Engineer: The target is ribose-5-phosphate isomerase from Clostridiaceae: MSIEEKYELIIRAICEVKGIEKDDIFTILKDNNCKYLLFLMMRKYKCNYTDRVKEKLNINNNRTINTNLKKAKEKFLINRDFRETYFEISNLVQNEIKKTGEKIS
The starting design is a 91-residue minibinder: MEELIKAIMKKAKKPKKTKKKGKNKKNKDLIYELKIIQKIMMAIIEYLEEIMEKNGGDDDEADRRYNSLIRKLLSVFDGYTEPVERIIRSQ

Folding the sequences together gives this model.
Amino acid sequence: MSIEEKYELIIRAICEVKGIEKDDIFTILKDNNCKYLLFLMMRKYKCNYTDRVKEKLNINNNRTINTNLKKAKEKFLINRDFRETYFEISNLVQNEIKKTGEKIS
Amino acid sequence: MEELIKAIMKKAKKPKKTKKKGKNKKNKDLIYELKIIQKIMMAIIEYLEEIMEKNGGDDDEADRRYNSLIRKLLSVFDGYTEPVERIIRSQ
Repeated sequence: MSIEEKYELIIRAICEVKGIEKDDIFTILKDNNCKYLLFLMMRKYKCNYTDRVKEKLNINNNRTINTNLKKAKEKFLINRDFRETYFEISNLVQNEIKKTGEKIS
Repeated sequence: MEELIKAIMKKAKKPKKTKKKGKNKKNKDLIYELKIIQKIMMAIIEYLEEIMEKNGGDDDEADRRYNSLIRKLLSVFDGYTEPVERIIRSQ
């Protein structure tokens, strides 16, 4: 699965779980909790920050990535509801990765 | 990993026989203990994240096992940290 496919899958999964209109990246970026979930999922699935992805996320430097990821990890550690949302999103992503693998083979 | 979790739980469950003292001193001791637990939890999470990042979602069974471990670990620590948060809020 390509980096772009992983990125789109992660966005879709966040929107599905959070009740956000499909692929509405602007709403994700405006809500800190959704943004933190995005950064955690990008790291989990090795979704590299290519120039195109950075442009879509309006990221001008790598320090922004590291700062948000650190804050996201701290929230994951402390907040039970945030963790449960993380696991719901992860489950959706894993299910789609498994379905894609079954279709190709 | 279960051995590490047991050691942390045993330390956290030891009763402290303290008479009622100034509210600030008891709260400082509890905040200090919370910070130690958070550091241990961060170290464990960072270790597990390194393993999961190497997987990258490729091994679905391994991914679900790591999610289960993290959920169980933090569920145990949630039970320890909530009383401390209530004390902080009551100030």
How does it sit?

Analyst: Binder helix 2 lies against target R43, K46, K73 and L77. Helix 3 packs on target F76 and F87, with salt bridges to K44, R80, R83 and E84. Every structure and outcome here is a model's prediction, not a measurement.

Engineer: The first binder mutations are E to Q at position 53, N to D at 67, I to L at 70 and F to Y at 77. E53 pairs with target R43, N67 hydrogen-bonds to K44 and S90, I70 packs on F76, and F77 has no steady partner. How does the variant fare?

Analyst: It is predicted to fare better and becomes the parent sequence. D67 forms a salt bridge with target K44, L70 adds F87, Y77 reaches L77, and Q53 hydrogen-bonds to R43's backbone. Charge pairing and fuller hydrophobic packing may both help, but no mutation is isolated.

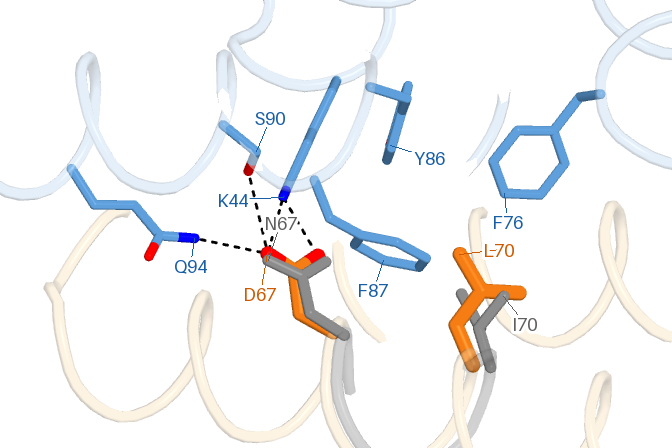
N to D at 67 and I to L at 70 near target K44, F76 and F87, with old side chains gray, new ones orange and target residues blue. Only one of the repeated predictions is pictured each time, with dashes for its possible hydrogen bonds; only those that persist from model to model count as bonds in the text.

Engineer: Take R to N at 64 and Y to T at 66. R64 hydrogen-bonds to target N91, Q94 and N95, while Y66 grazes K44. Describe the binding.

Analyst: Predicted binding matches the parent sequence, which stays. N64 only brushes target Q94 and T66 has no steady contact, so the original contacts seem dispensable.

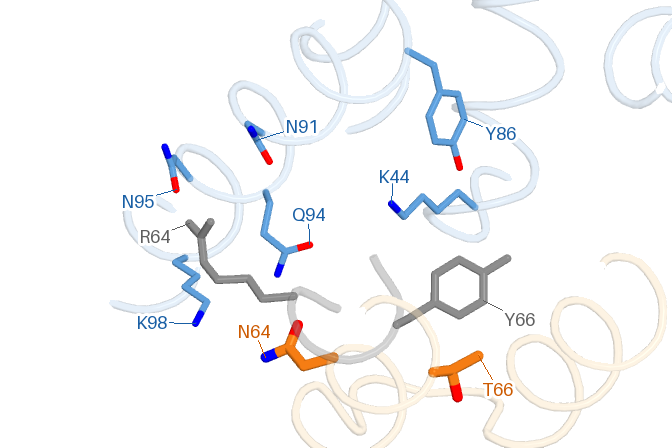
R to N at 64 and Y to T at 66 near target K44, N91, Q94 and N95.

Engineer: E49 pairs with target R43 and K73, and Y77 rests on L77. Following E to D at 49 and Y to F at 77, how does the binder compare?

Analyst: It binds comparably in the model, and neither mutation is kept. The shorter acid holds both salt bridges and the ring still meets target L77, apparently without needing its hydroxyl.

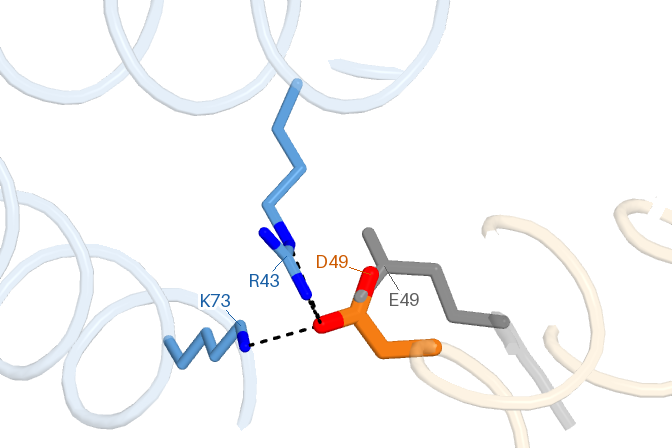
E to D at 49 beside target R43 and K73.

Engineer: Suppose we have M to F at 42, E to D at 49, D to E at 59 and R to K at 71. M42 packs on target K73 and L77, D59 has no steady partner, and R71 meets E84 and F87. Is this a poorer binder?

Analyst: No, it is predicted to be about as good, so the parent sequence stands. F42 trades target L77 for E74, D49 keeps its pairings, and E59 stays free. K71 retains only F87, suggesting the E84 salt bridge is optional.

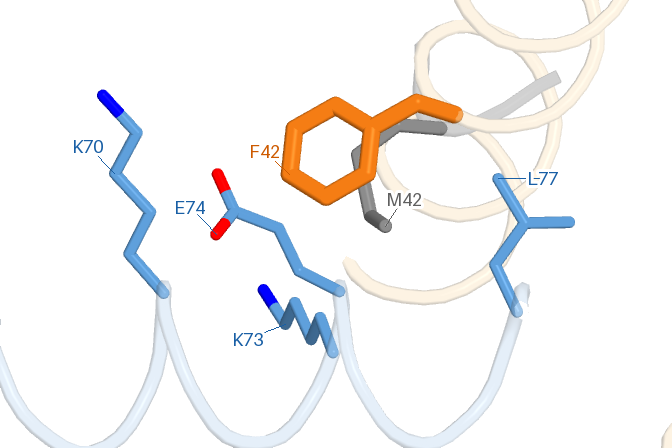
M to F at 42 near target K73, E74 and L77.

Engineer: How about E to W at 49, D to E at 63, L to Q at 74 and D to Y at 78? Besides E49's pairings, D63 pairs with target K44, L74 packs on F76, R83 and F87, and D78 bridges R80 and R83.

Analyst: It is predicted to fare far worse, with no reliable placement. Removing acids from basic partners and making a hydrophobic contact polar could each contribute.

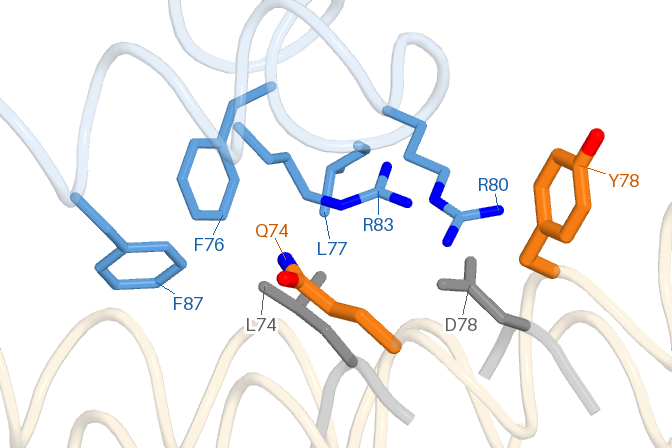
L to Q at 74 and D to Y at 78 near target F76, R80, R83 and F87.

Engineer: Describe D to E at 63, D to F at 67, L to P at 74 and D to G at 78. The acids pair with target K44, R80 and R83, and L74 covers the phenylalanines.

Analyst: Modelled binding is far weaker, and the pose is uncertain. Salt-bridging groups disappear, and proline and glycine probably destabilize helix 3.

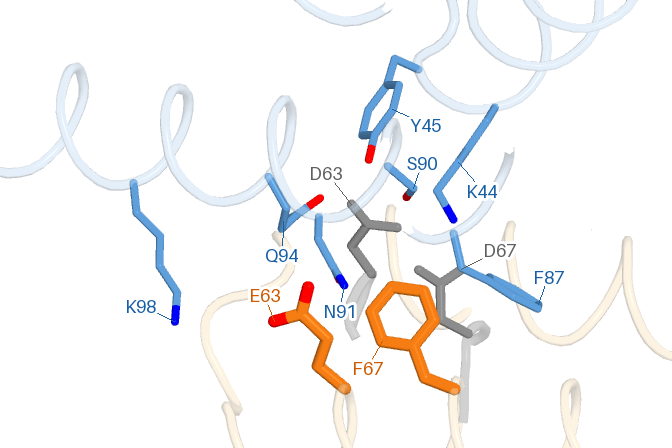
D to F at 67 and D to E at 63 near target K44, Y45, F87 and Q94.

Engineer: What follows Q to V at 53, D to E at 58, R to Q at 71 and D to P at 78? Q53 hydrogen-bonds to target R43's backbone, while D58 pairs with K6, R71 with E84, and D78 with the arginines.

Analyst: Far worse predicted binding, without a dependable pose. Valine's side chain cannot hydrogen-bond, and proline removes a charge while likely distorting the helix.

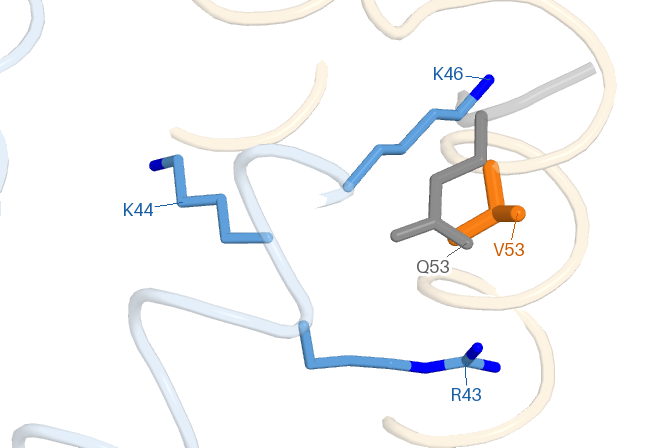
Q to V at 53 near target R43, K44 and K46.

Engineer: Suppose D to M at 59, Y to E at 66, L to I at 70 and Y to L at 77. D59 is free, Y66 grazes target K44, L70 covers F76 and F87, and Y77 meets L77. Is it poorer?

Analyst: Yes, far poorer by prediction, with no trustworthy pose. Lost packing is possible, but the starting design docks with I70, and the contacts offer no clear explanation.

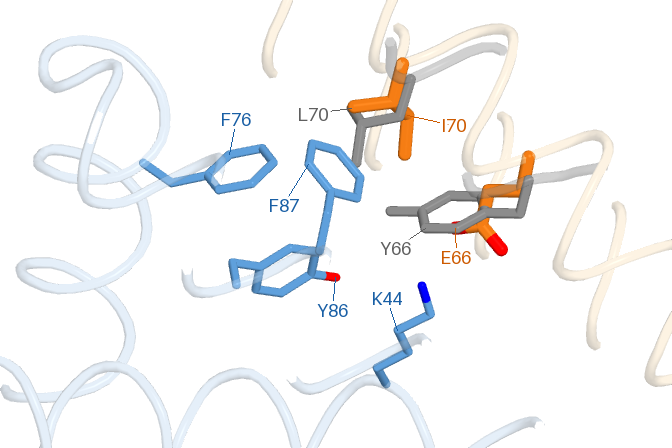
L to I at 70 and Y to E at 66 near target K44, F76 and F87.

Engineer: How does a variant fare with E to R at 49, D to N at 58, D to E at 67 and D to W at 78? These acids pair with target R43 and K73, K6, K44, and R80 and R83, respectively.

Analyst: Far worse in the model, which finds no convincing placement. R49 would face like charges and W78 cannot form salt bridges, so poorer charge matching is plausible.

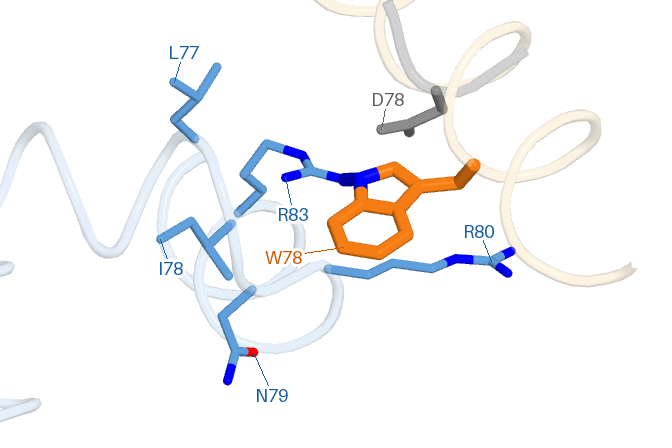
D to W at 78 near target R80 and R83.

Engineer: Describe Q to L at 38 with G to S at 56. Q38 packs on target L77, and loop residue G56 has no steady contact.

Analyst: It is expected to bind like the parent sequence, which remains. L38 skims target L77 and I78, and S56 skims K46, probably too lightly to matter.

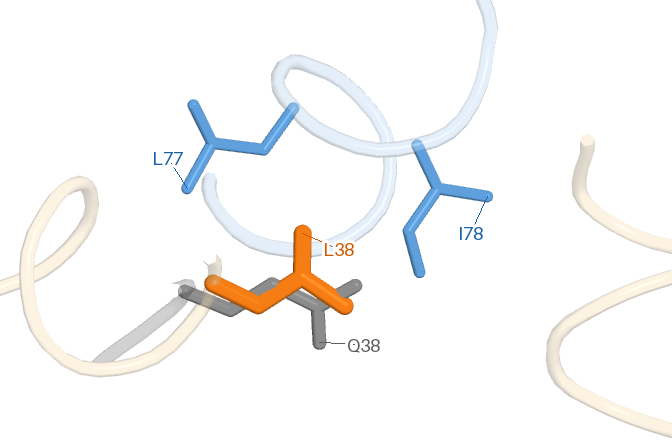
Q to L at 38 near target L77 and I78.

Engineer: What follows Q to Y at 53, D to Y at 67, R to A at 71 and D to T at 78? The originals contact target R43, K44, E84 and R80, respectively, among others.

Analyst: Predicted binding is far worse, with no settled pose. Helix 3 loses charged partners for several target residues at once, and Y67 may also crowd F87.

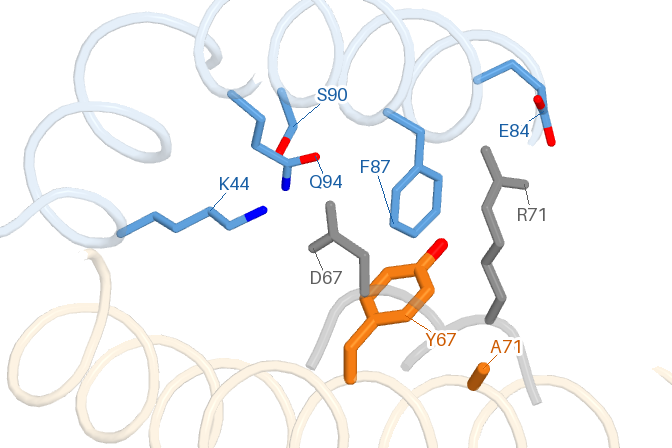
D to Y at 67 and R to A at 71, overlaid on the parent pose near target K44, E84 and F87.

Engineer: Suppose E to D at 49, Y to V at 66, L to K at 74 and D to T at 78. The originals touch target R43, K44, F76 and R80, respectively. Is it poorer?

Analyst: Yes, far poorer in the model, and not reliably placed. D49 is tolerated elsewhere, as is a smaller residue at 66. Suspicion falls on K74, which brings positive charge toward target R83 just as the acid at 78 disappears.

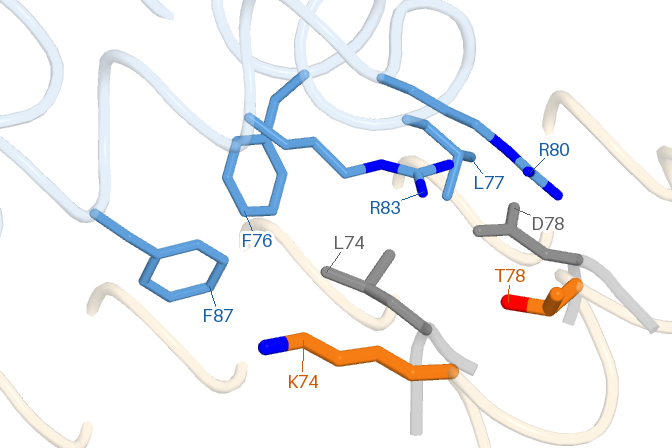
L to K at 74 and D to T at 78, overlaid on the parent pose near target F76, R80, R83 and F87.

Engineer: How about D to N at 63, D to V at 67, D to F at 78 and E to F at 82? The first two pair with target K44, the others with R80.

Analyst: It is predicted to fare far worse, with no credible pose. Neutralizing these acids likely leaves both basic sites without their partners.

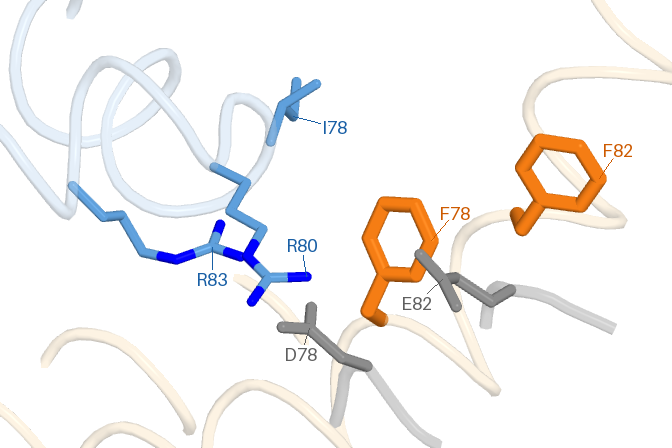
D to F at 78 and E to F at 82 near target R80 and R83.

Engineer: Describe Q to V at 53, D to Y at 59, R to W at 71 and Y to I at 77. D59 is free, and the others contact target R43, E84 and L77, respectively.

Analyst: Computed binding is far weaker, and the placement is unresolved. Losing Q53's hydrogen bond or Y77's ring may matter, but the causes cannot be separated.

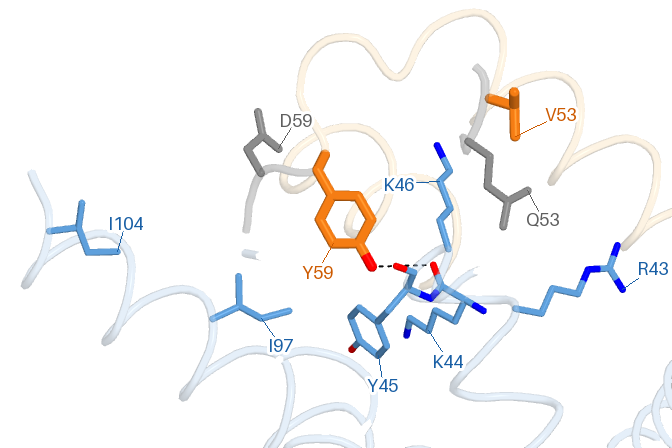
D to Y at 59 and Q to V at 53 near target R43, K46 and I97.

Engineer: What follows E to Q at 46, Y to F at 66, R to W at 71 and L to F at 74? E46 pairs with target K73, Y66 grazes K44, R71 pairs with E84, and both R71 and L74 pack on F87.

Analyst: Far worse predicted binding, though a pose remains. Q46 loses target K73, F66 still grazes K44, W71 keeps only F87, and F74 trades F87 for L77. Binder D63 also loses its polar contacts, but that happens in neutral variants too. Lost charges and bulkier rings may together spoil the fit.

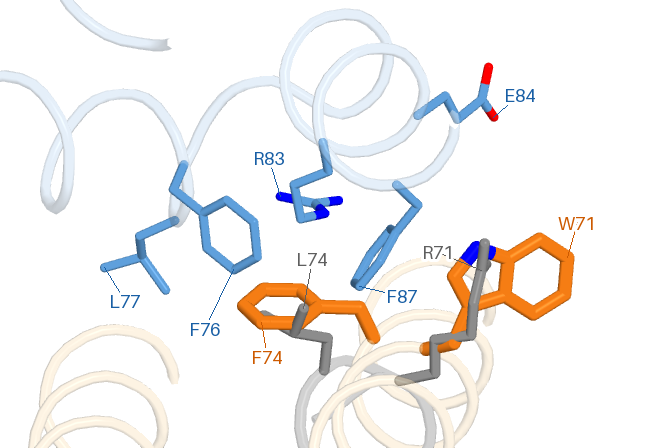
L to F at 74 and R to W at 71 near target F76, L77, E84 and F87.

Engineer: Suppose D to E at 78 and E to S at 82. Both originals pair with target R80, and D78 also with R83. Is it poorer?

Analyst: Yes, it is predicted to be poorer. E78 keeps both salt bridges, but S82 hardly reaches target R80. The missing acid is a likely cause, though the longer side chain at 78 could contribute.

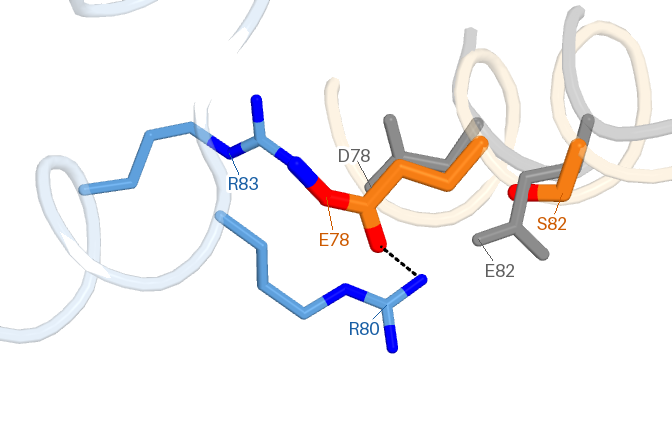
D to E at 78 and E to S at 82 beside target R80 and R83.

Engineer: How does D to V at 60 with E to D at 82 fare? D60 brushes target Q94 and K98, and E82 pairs with R80.

Analyst: Far better by prediction, and both mutations are kept. V60 packs on target I97 and K98, while D82 preserves the R80 salt bridge. The new hydrophobic contact is the likelier source, though the mutations come together.

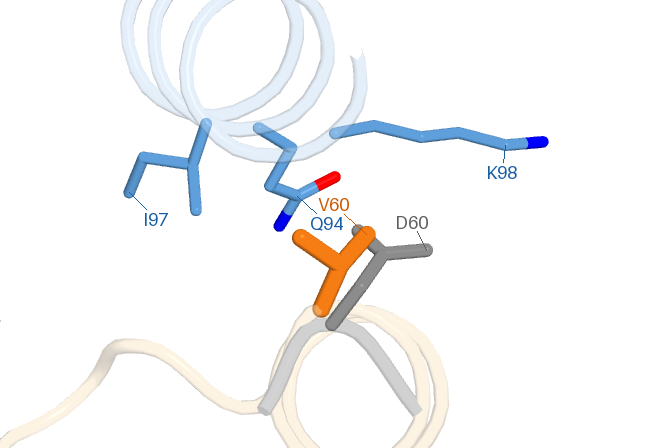
D to V at 60 near target Q94, I97 and K98.

Engineer: Which design is best overall, and what does this target want?

Analyst: The best carries Q53, V60, D67, L70, Y77 and D82: MEELIKAIMKKAKKPKKTKKKGKNKKNKDLIYELKIIQKIMMAIIEYLEEIMQKNGGDDVEADRRYDSLLRKLLSVYDGYTDPVERIIRSQ
It is predicted to bind far better than the start, with a confident interface.

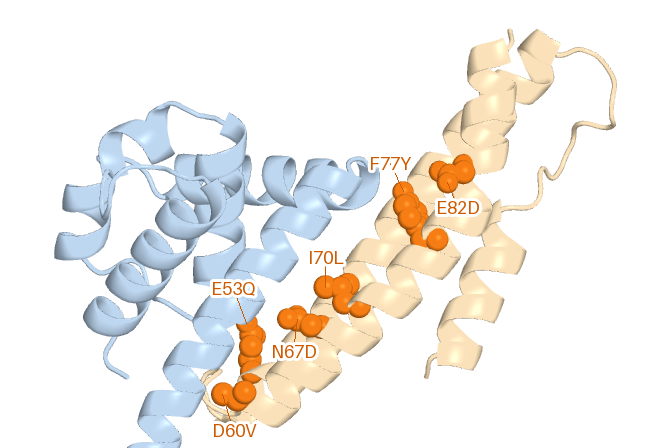
The final complex, with the target pale blue, the binder pale orange and side chains that differ from the start as orange spheres.

Analyst: The predictions favor acids facing the target's basic residues: binder 46 at K73, 49 at R43, 63 and 67 at K44, 78 at R80 and R83, and 82 at R80. Between them, they favor leucines at 70 and 74 on target F76 and F87, with an aromatic ring at 77 on L77. Valine at 60 suits target I97, and glutamine at 53 supplies hydrogen bonds to the target backbone. Binder positions 38, 42 and 64 look more forgiving.

The predictions argue against stripping the acids, especially at 78, putting polar or bulky residues at 74, or placing proline in helix 3. Those warnings all come from combined mutations, so each position's share remains an inference.